Side-chain swaps in a minibinder modelled against Bacillus subtilis YdbP

The starting design was a 93-residue minibinder that laid two helices against the thioredoxin-like protein YdbP of Bacillus subtilis. Every structure and outcome described here was computed by structure prediction, and none was measured.

Target sequence: MKKITTNEQFNELIQSDKEIIVKFYADWCPDCTRMNMFIGDILEEYNQNDWYELNKDELPDLAEKYQVMGIPSLLIFKNGEKTAHLHSANAKTPEEVTEFLSEHIS

Starting design: DDEDYLSEEDEEFLIEMLELMAEKFEKAARKSERLKRRYARAYVDWFVRYFGGDERRVLRFLRRALRRFRDDEEMRRFLEYLIRMLEEDIRRQ

Computed backbone of the complex, before any changes:
Amino acid sequence: MKKITTNEQFNELIQSDKEIIVKFYADWCPDCTRMNMFIGDILEEYNQNDWYELNKDELPDLAEKYQVMGIPSLLIFKNGEKTAHLHSANAKTPEEVTEFLSEHIS
Amino acid sequence: DDEDYLSEEDEEFLIEMLELMAEKFEKAARKSERLKRRYARAYVDWFVRYFGGDERRVLRFLRRALRRFRDDEEMRRFLEYLIRMLEEDIRRQ
Repeated sequence: MKKITTNEQFNELIQSDKEIIVKFYADWCPDCTRMNMFIGDILEEYNQNDWYELNKDELPDLAEKYQVMGIPSLLIFKNGEKTAHLHSANAKTPEEVTEFLSEHIS
Repeated sequence: DDEDYLSEEDEEFLIEMLELMAEKFEKAARKSERLKRRYARAYVDWFVRYFGGDERRVLRFLRRALRRFRDDEEMRRFLEYLIRMLEEDIRRQ
């Protein structure tokens, strides 16, 4: 996953006409660590999609703007708009993440 | 009823989590004591949730992990810190 480090970079990337997947995380977050342990196979399965990650503590205005209340969260963007949001409560297992992606990635 | 039972898969998962947490904890500790405590708090709380709120079971697991990693100075320091924090949590009950 490529890291987004600025608001400008984020605003540019979400304009994509293809779905992009953005993970919101923090370094202290144990559930984020857990996701990193299982996400590798999912990244391989969805390797035709662009995956990004964003540290909520470094870019708090984006977390507020998109109502990221818990972490990790996966957000899908296309044409400048959020098209899907996997809340942290539903992001605990590979099965939950895969089901979300199968529903929202064309 | 074996409250200490962990499947081989669960134990390997939790040990891997500890190894990854220790790396992040050491980085935080180099920056400040405040970050060190914040990371440890998040990790202890995560283990307590994982074990369904059973703080004493978490304590037993961490003590077993401490024995497993007895020759790893960084892991020992990390585990001792978590154990101390959890012991204080239990004492307040």

The site comprised target residues P30, D31, T33, R34 and M37 in a helical region, together with D27 and W28 in the preceding loop. On binder helix 1, F13 lay against target R34 and M37, E16 against M37, L20 against T33 and M37, and M21 against P30, while M17 stretched across P30, T33, R34 and M37. On binder helix 2, Y39 met target D27 and W28, and A42, Y43 and W46 gathered around target P30. W46 also formed a hydrogen bond to target D31. Each variant was made from, and compared with, the working design, meaning the best design up to that point. All swaps were in the binder.

With M17L, computed binding went down. The helix 1 methionine had spanned target P30, T33, R34 and M37, whereas the leucine variant could not be placed reliably on the target. Leucine is similarly hydrophobic but branched and shorter in reach, which suggested that shape mattered here as well as nonpolar character.

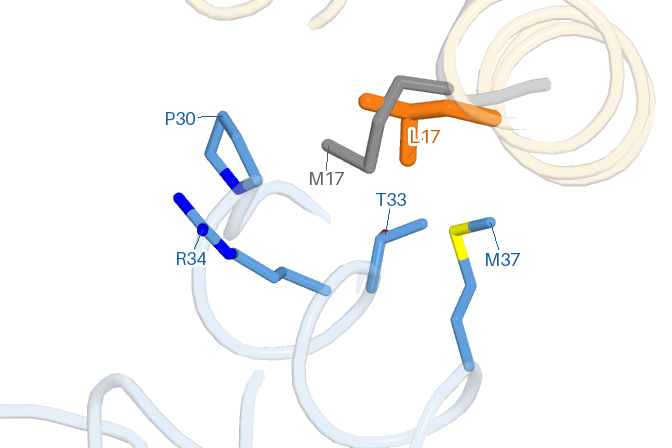
M17L is shown with the old side chain in gray, the new one in orange, and target P30, T33, R34 and M37 in blue. Dashes in these pictures mark polar contacts in a single prediction; some don't hold up in repeat predictions, and the text doesn't count them.

M17I also sent computed binding down. The methionine's contacts, running from target P30 to M37, gave way to an uncertain binding arrangement. Isoleucine branches next to the backbone and may have been unable to follow the surface as a flexible methionine could.

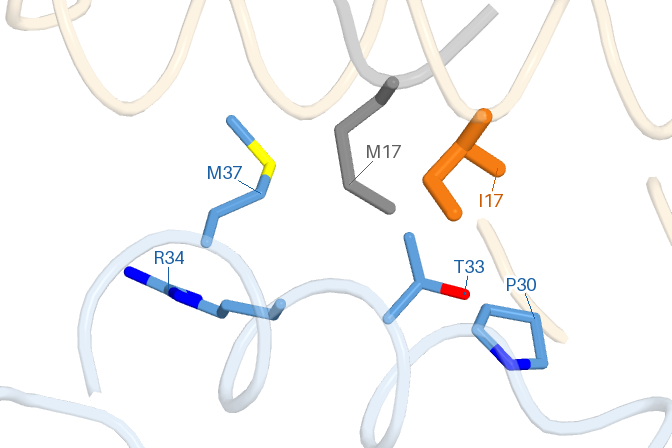
M17I is shown beside target P30, T33, R34 and M37.

On helix 2, A42F brought computed binding down. The alanine's methyl group had rested against target P30, and with phenylalanine the prediction settled on no dependable complex. A rigid aromatic ring was plausibly too bulky where the helix passed so close to the target.

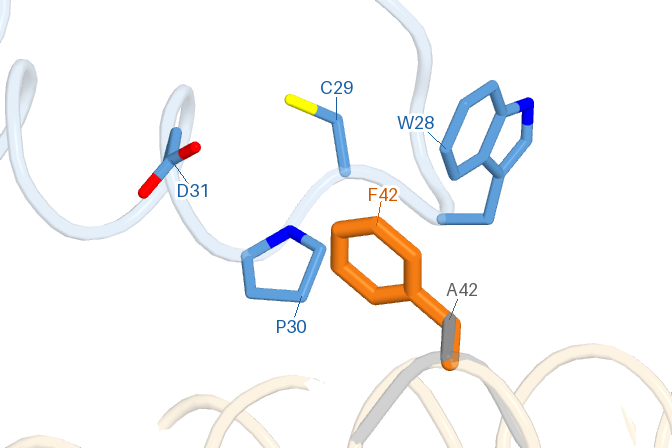
A42F is overlaid on the earlier design's pose, with target W28, C29, P30 and D31.

Computed binding went down with W46M. The helix 2 tryptophan had both covered target P30 and hydrogen-bonded to D31, and the variant's position on the target was uncertain. Methionine has neither a flat ring to lay against proline nor an NH to offer aspartate, so either loss could have contributed.

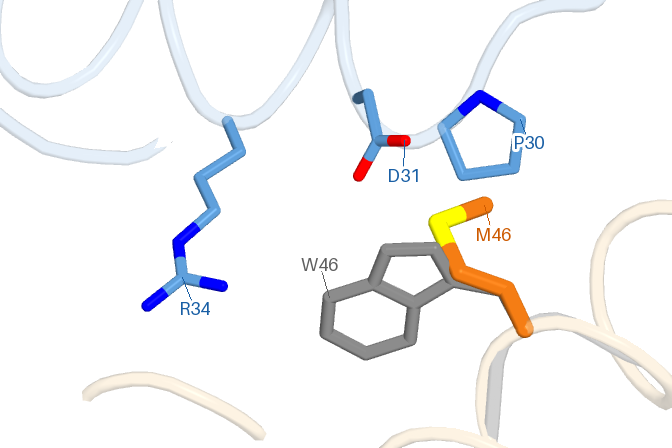
W46M is superimposed on the earlier design's pose near target P30, D31 and R34.

E16V left computed binding about the same and was not kept. Valine touched target M37 from helix 1, as glutamate had. The contact probably needed only some hydrocarbon surface, which both side chains supply, and gained little from the charge.

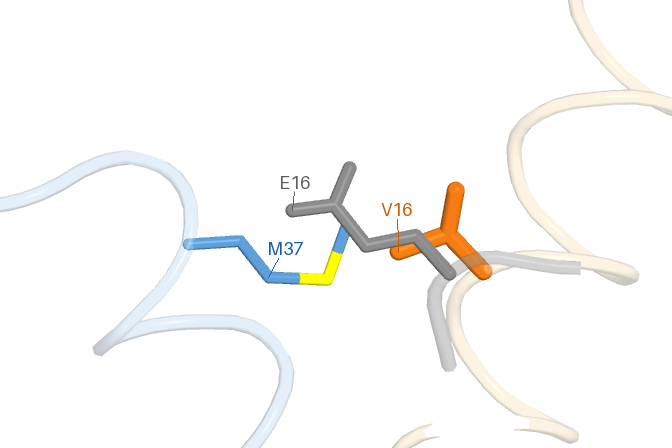
E16V is shown next to target M37.

For M17R, computed binding went down. No trustworthy placement emerged to replace the methionine's packing on target P30, T33, R34 and M37. Arginine is long and flexible, but it would have brought a positive charge into a largely nonpolar contact beside target R34, so reach alone appeared insufficient.

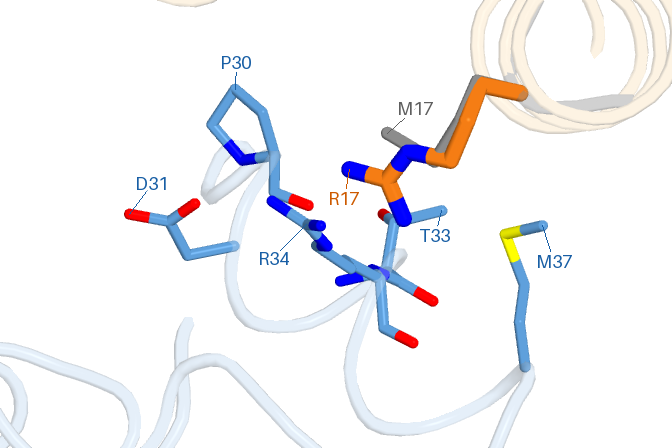
M17R is laid onto the earlier design's pose, with target P30, D31, T33, R34 and M37.

With M21L, computed binding went up, and this variant became the working design. Methionine at this helix 1 position had contacted only target P30, while leucine kept that contact and added T33. Its branched end probably fitted better between the proline ring and the threonine. The same exchange had been unfavorable one helical turn away, at position 17, which showed how much a swap depends on its surroundings.

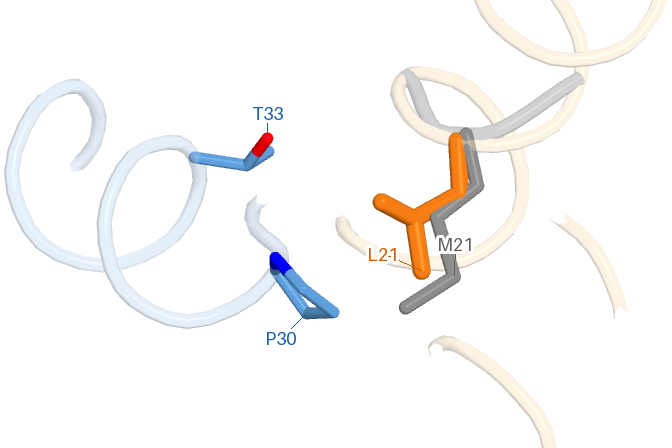
M21L is shown with target P30 and T33.

W46Q drove computed binding sharply down. The tryptophan had engaged target P30 and D31, but the glutamine variant had no well-defined place on the target. Glutamine can donate a hydrogen bond yet offers little nonpolar surface. Together with W46M, this suggested that the position needed the broad indole ring, which provides packing and a donor in one rigid group.

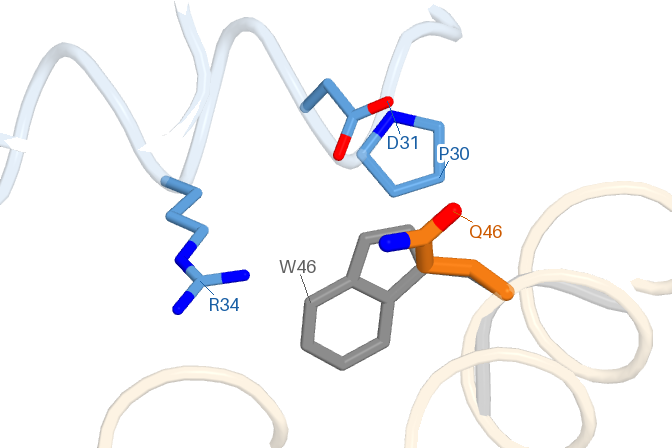
W46Q is overlaid on the earlier design's pose beside target P30, D31 and R34.

F13Y moved computed binding down. Tyrosine on helix 1 lay against target R34 and M37 just as phenylalanine had, so the contacts did not explain the result. One possibility is that the added hydroxyl was partly shielded from water without gaining a partner.

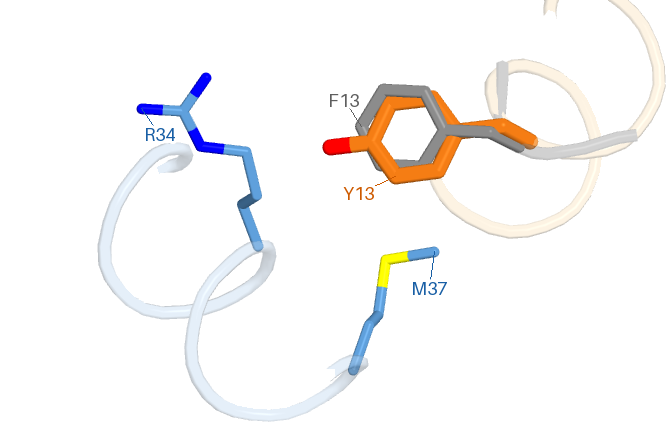
F13Y is shown against target R34 and M37.

After L21T, computed binding went down steeply. Leucine had bridged target P30 and T33, and with threonine the complex was no longer predicted with confidence. Threonine is smaller, more polar and less suited to a helix than leucine or methionine, so position 21 seemed to need a sizeable hydrophobic side chain.

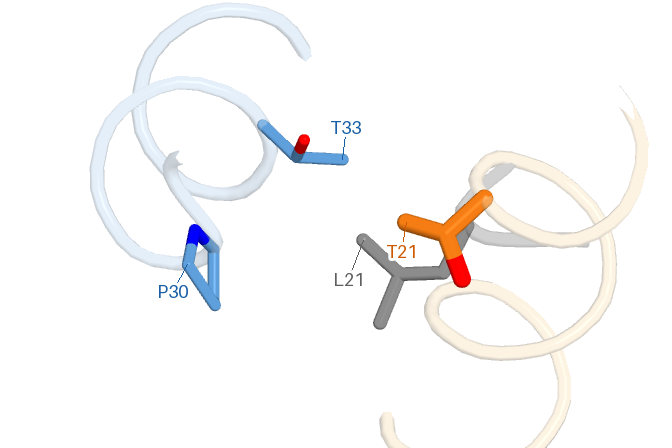
L21T is shown near target P30 and T33.

A42L made no appreciable difference to computed binding, and alanine was retained. In the working design, A42 only grazed target W28 and P30, whereas leucine packed against W28 and no longer touched P30. The gain and loss may have offset each other. Unlike the phenylalanine tried in the starting design, the smaller leucine could apparently be accommodated.

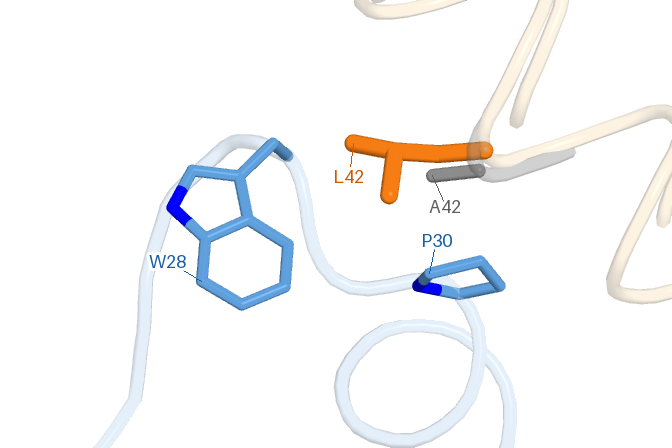
A42L is shown with target W28 and P30.

Computed binding held roughly steady with K24P, which was not carried forward. The helix 1 lysine had brushed target D27 and T33, and proline brushed only D27. Proline usually disturbs a helix, and the contacts did not explain why it was tolerated, although there was little interface here to lose.

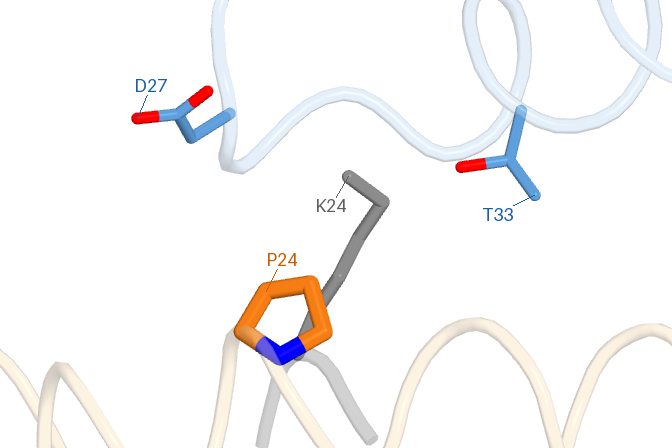
K24P is shown beside target D27 and T33.

M17T took computed binding far down. In place of the methionine's broad contact with target P30, T33, R34 and M37, there was no reliable binding geometry. Threonine is short, polar and branched near the backbone, so it probably combined the shape problem of isoleucine with a loss of hydrophobic surface.

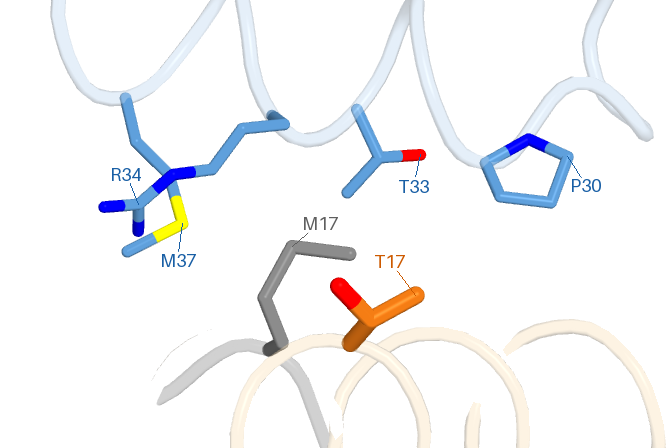
M17T is shown with target P30, T33, R34 and M37.

With K24L, computed binding was essentially unchanged, and the lysine stayed. Leucine made the same glancing contacts with target D27 and T33. Elsewhere, binder R38 gained a salt bridge to target D57 without evident benefit, perhaps because water competes strongly for charged groups at a protein surface.

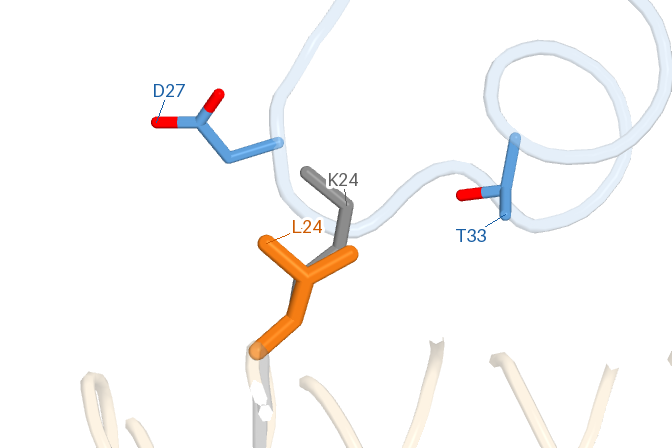
K24L is shown near target D27 and T33.

Y43N sent computed binding up and joined M21L in the working design. The helix 2 tyrosine had pressed on target P30, which asparagine scarcely reached. Meanwhile, binder K27, A28 and K31 on helix 1 came to pack against target W28, and binder Y39 lost its contact with target D27. Removing the large ring may have let the binder settle toward the target's tryptophan, so the benefit probably arose away from the swapped residue.

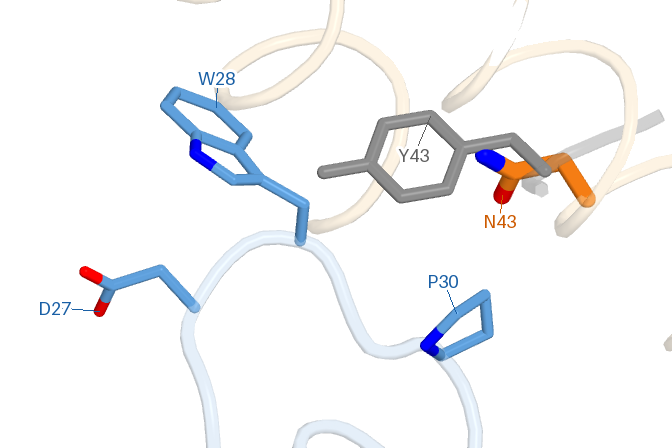
Y43N is shown with target D27, W28 and P30.

With M17W, computed binding went down by a wide margin. Methionine had still covered target P30, T33, R34 and M37, and the tryptophan variant found no convincing fit. Its rigid double ring was probably too large. Branched, polar, charged and aromatic replacements had all fared worse, consistent with a need for a slender, flexible, nonpolar chain.

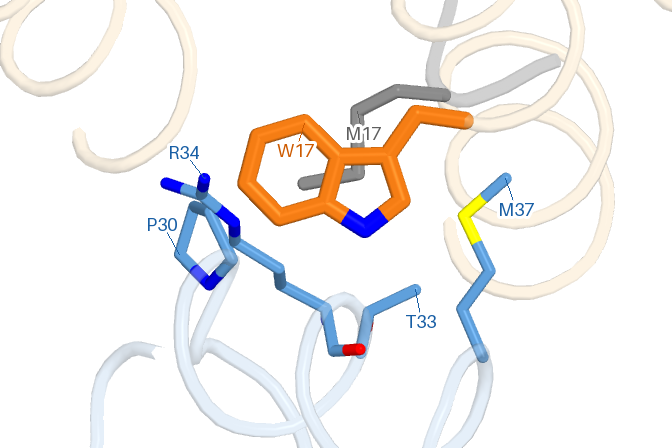
M17W is shown beside target P30, T33, R34 and M37.

Computed binding went up with Y39T, and the swap was kept. Tyrosine on helix 2 had contacted target W28 and P30, while threonine contacted W28 alone. Binder R38 and A42 gained packing on W28, and binder K31 formed a salt bridge with target D27. In exchange, binder M17 gave up target P30 and T33, and binder K27 gave up W28. As with Y43N, a smaller side chain appeared to let neighboring residues engage the target loop, although the contributions of the individual contacts could not be separated.

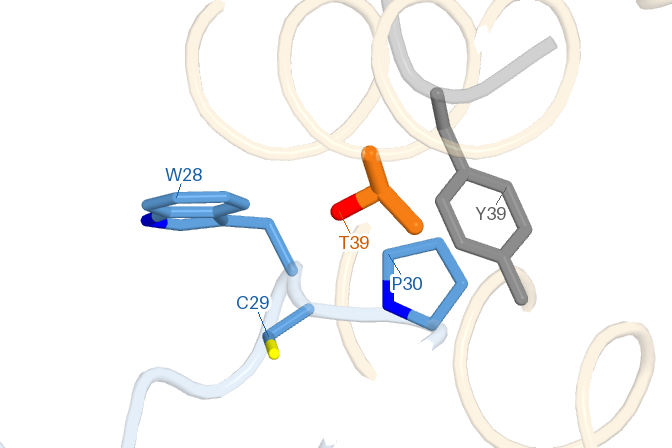
Y39T is shown with target W28, C29 and P30.

The best design overall was M21L+Y39T+Y43N. Its computed binding was far above that of the starting design, and its interface was predicted with confidence.

Final design: DDEDYLSEEDEEFLIEMLELLAEKFEKAARKSERLKRRTARANVDWFVRYFGGDERRVLRFLRRALRRFRDDEEMRRFLEYLIRMLEEDIRRQ

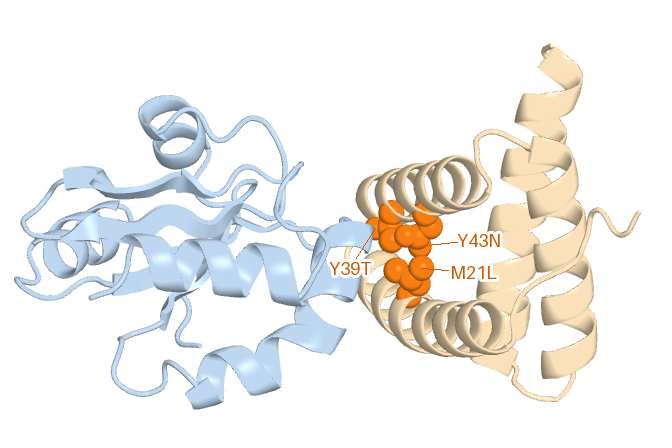
The whole final complex is shown with the target in pale blue, the binder in pale orange, and the side chains of M21L+Y39T+Y43N as orange spheres.

Against the target's helical region, the predictions favored closely fitted nonpolar side chains. These were phenylalanine at binder position 13 and methionine at 17, both on target R34 and M37, leucine at 21 on P30 and T33, and tryptophan at 46, which covered P30 and hydrogen-bonded to D31. Binder L20 packed on target T33 and M37 but was never varied. Toward the target loop, they favored the smaller, polar threonine at 39 and asparagine at 43 over tyrosine. In that arrangement, binder L35, R38, T39 and A42 surrounded target W28, and binder K31 paired with target D27.

The predictions were indifferent to the swaps tried at binder positions 16 and 24, and accepted alanine or leucine at 42. They disfavored every tested replacement of M17 and W46, an added hydroxyl at 13, a short polar residue at 21 and a phenyl ring at 42. The preferred binder kept its hydrophobic packing from target P30 to M37 and carried less bulk on helix 2, apparently leaving room to close around target W28.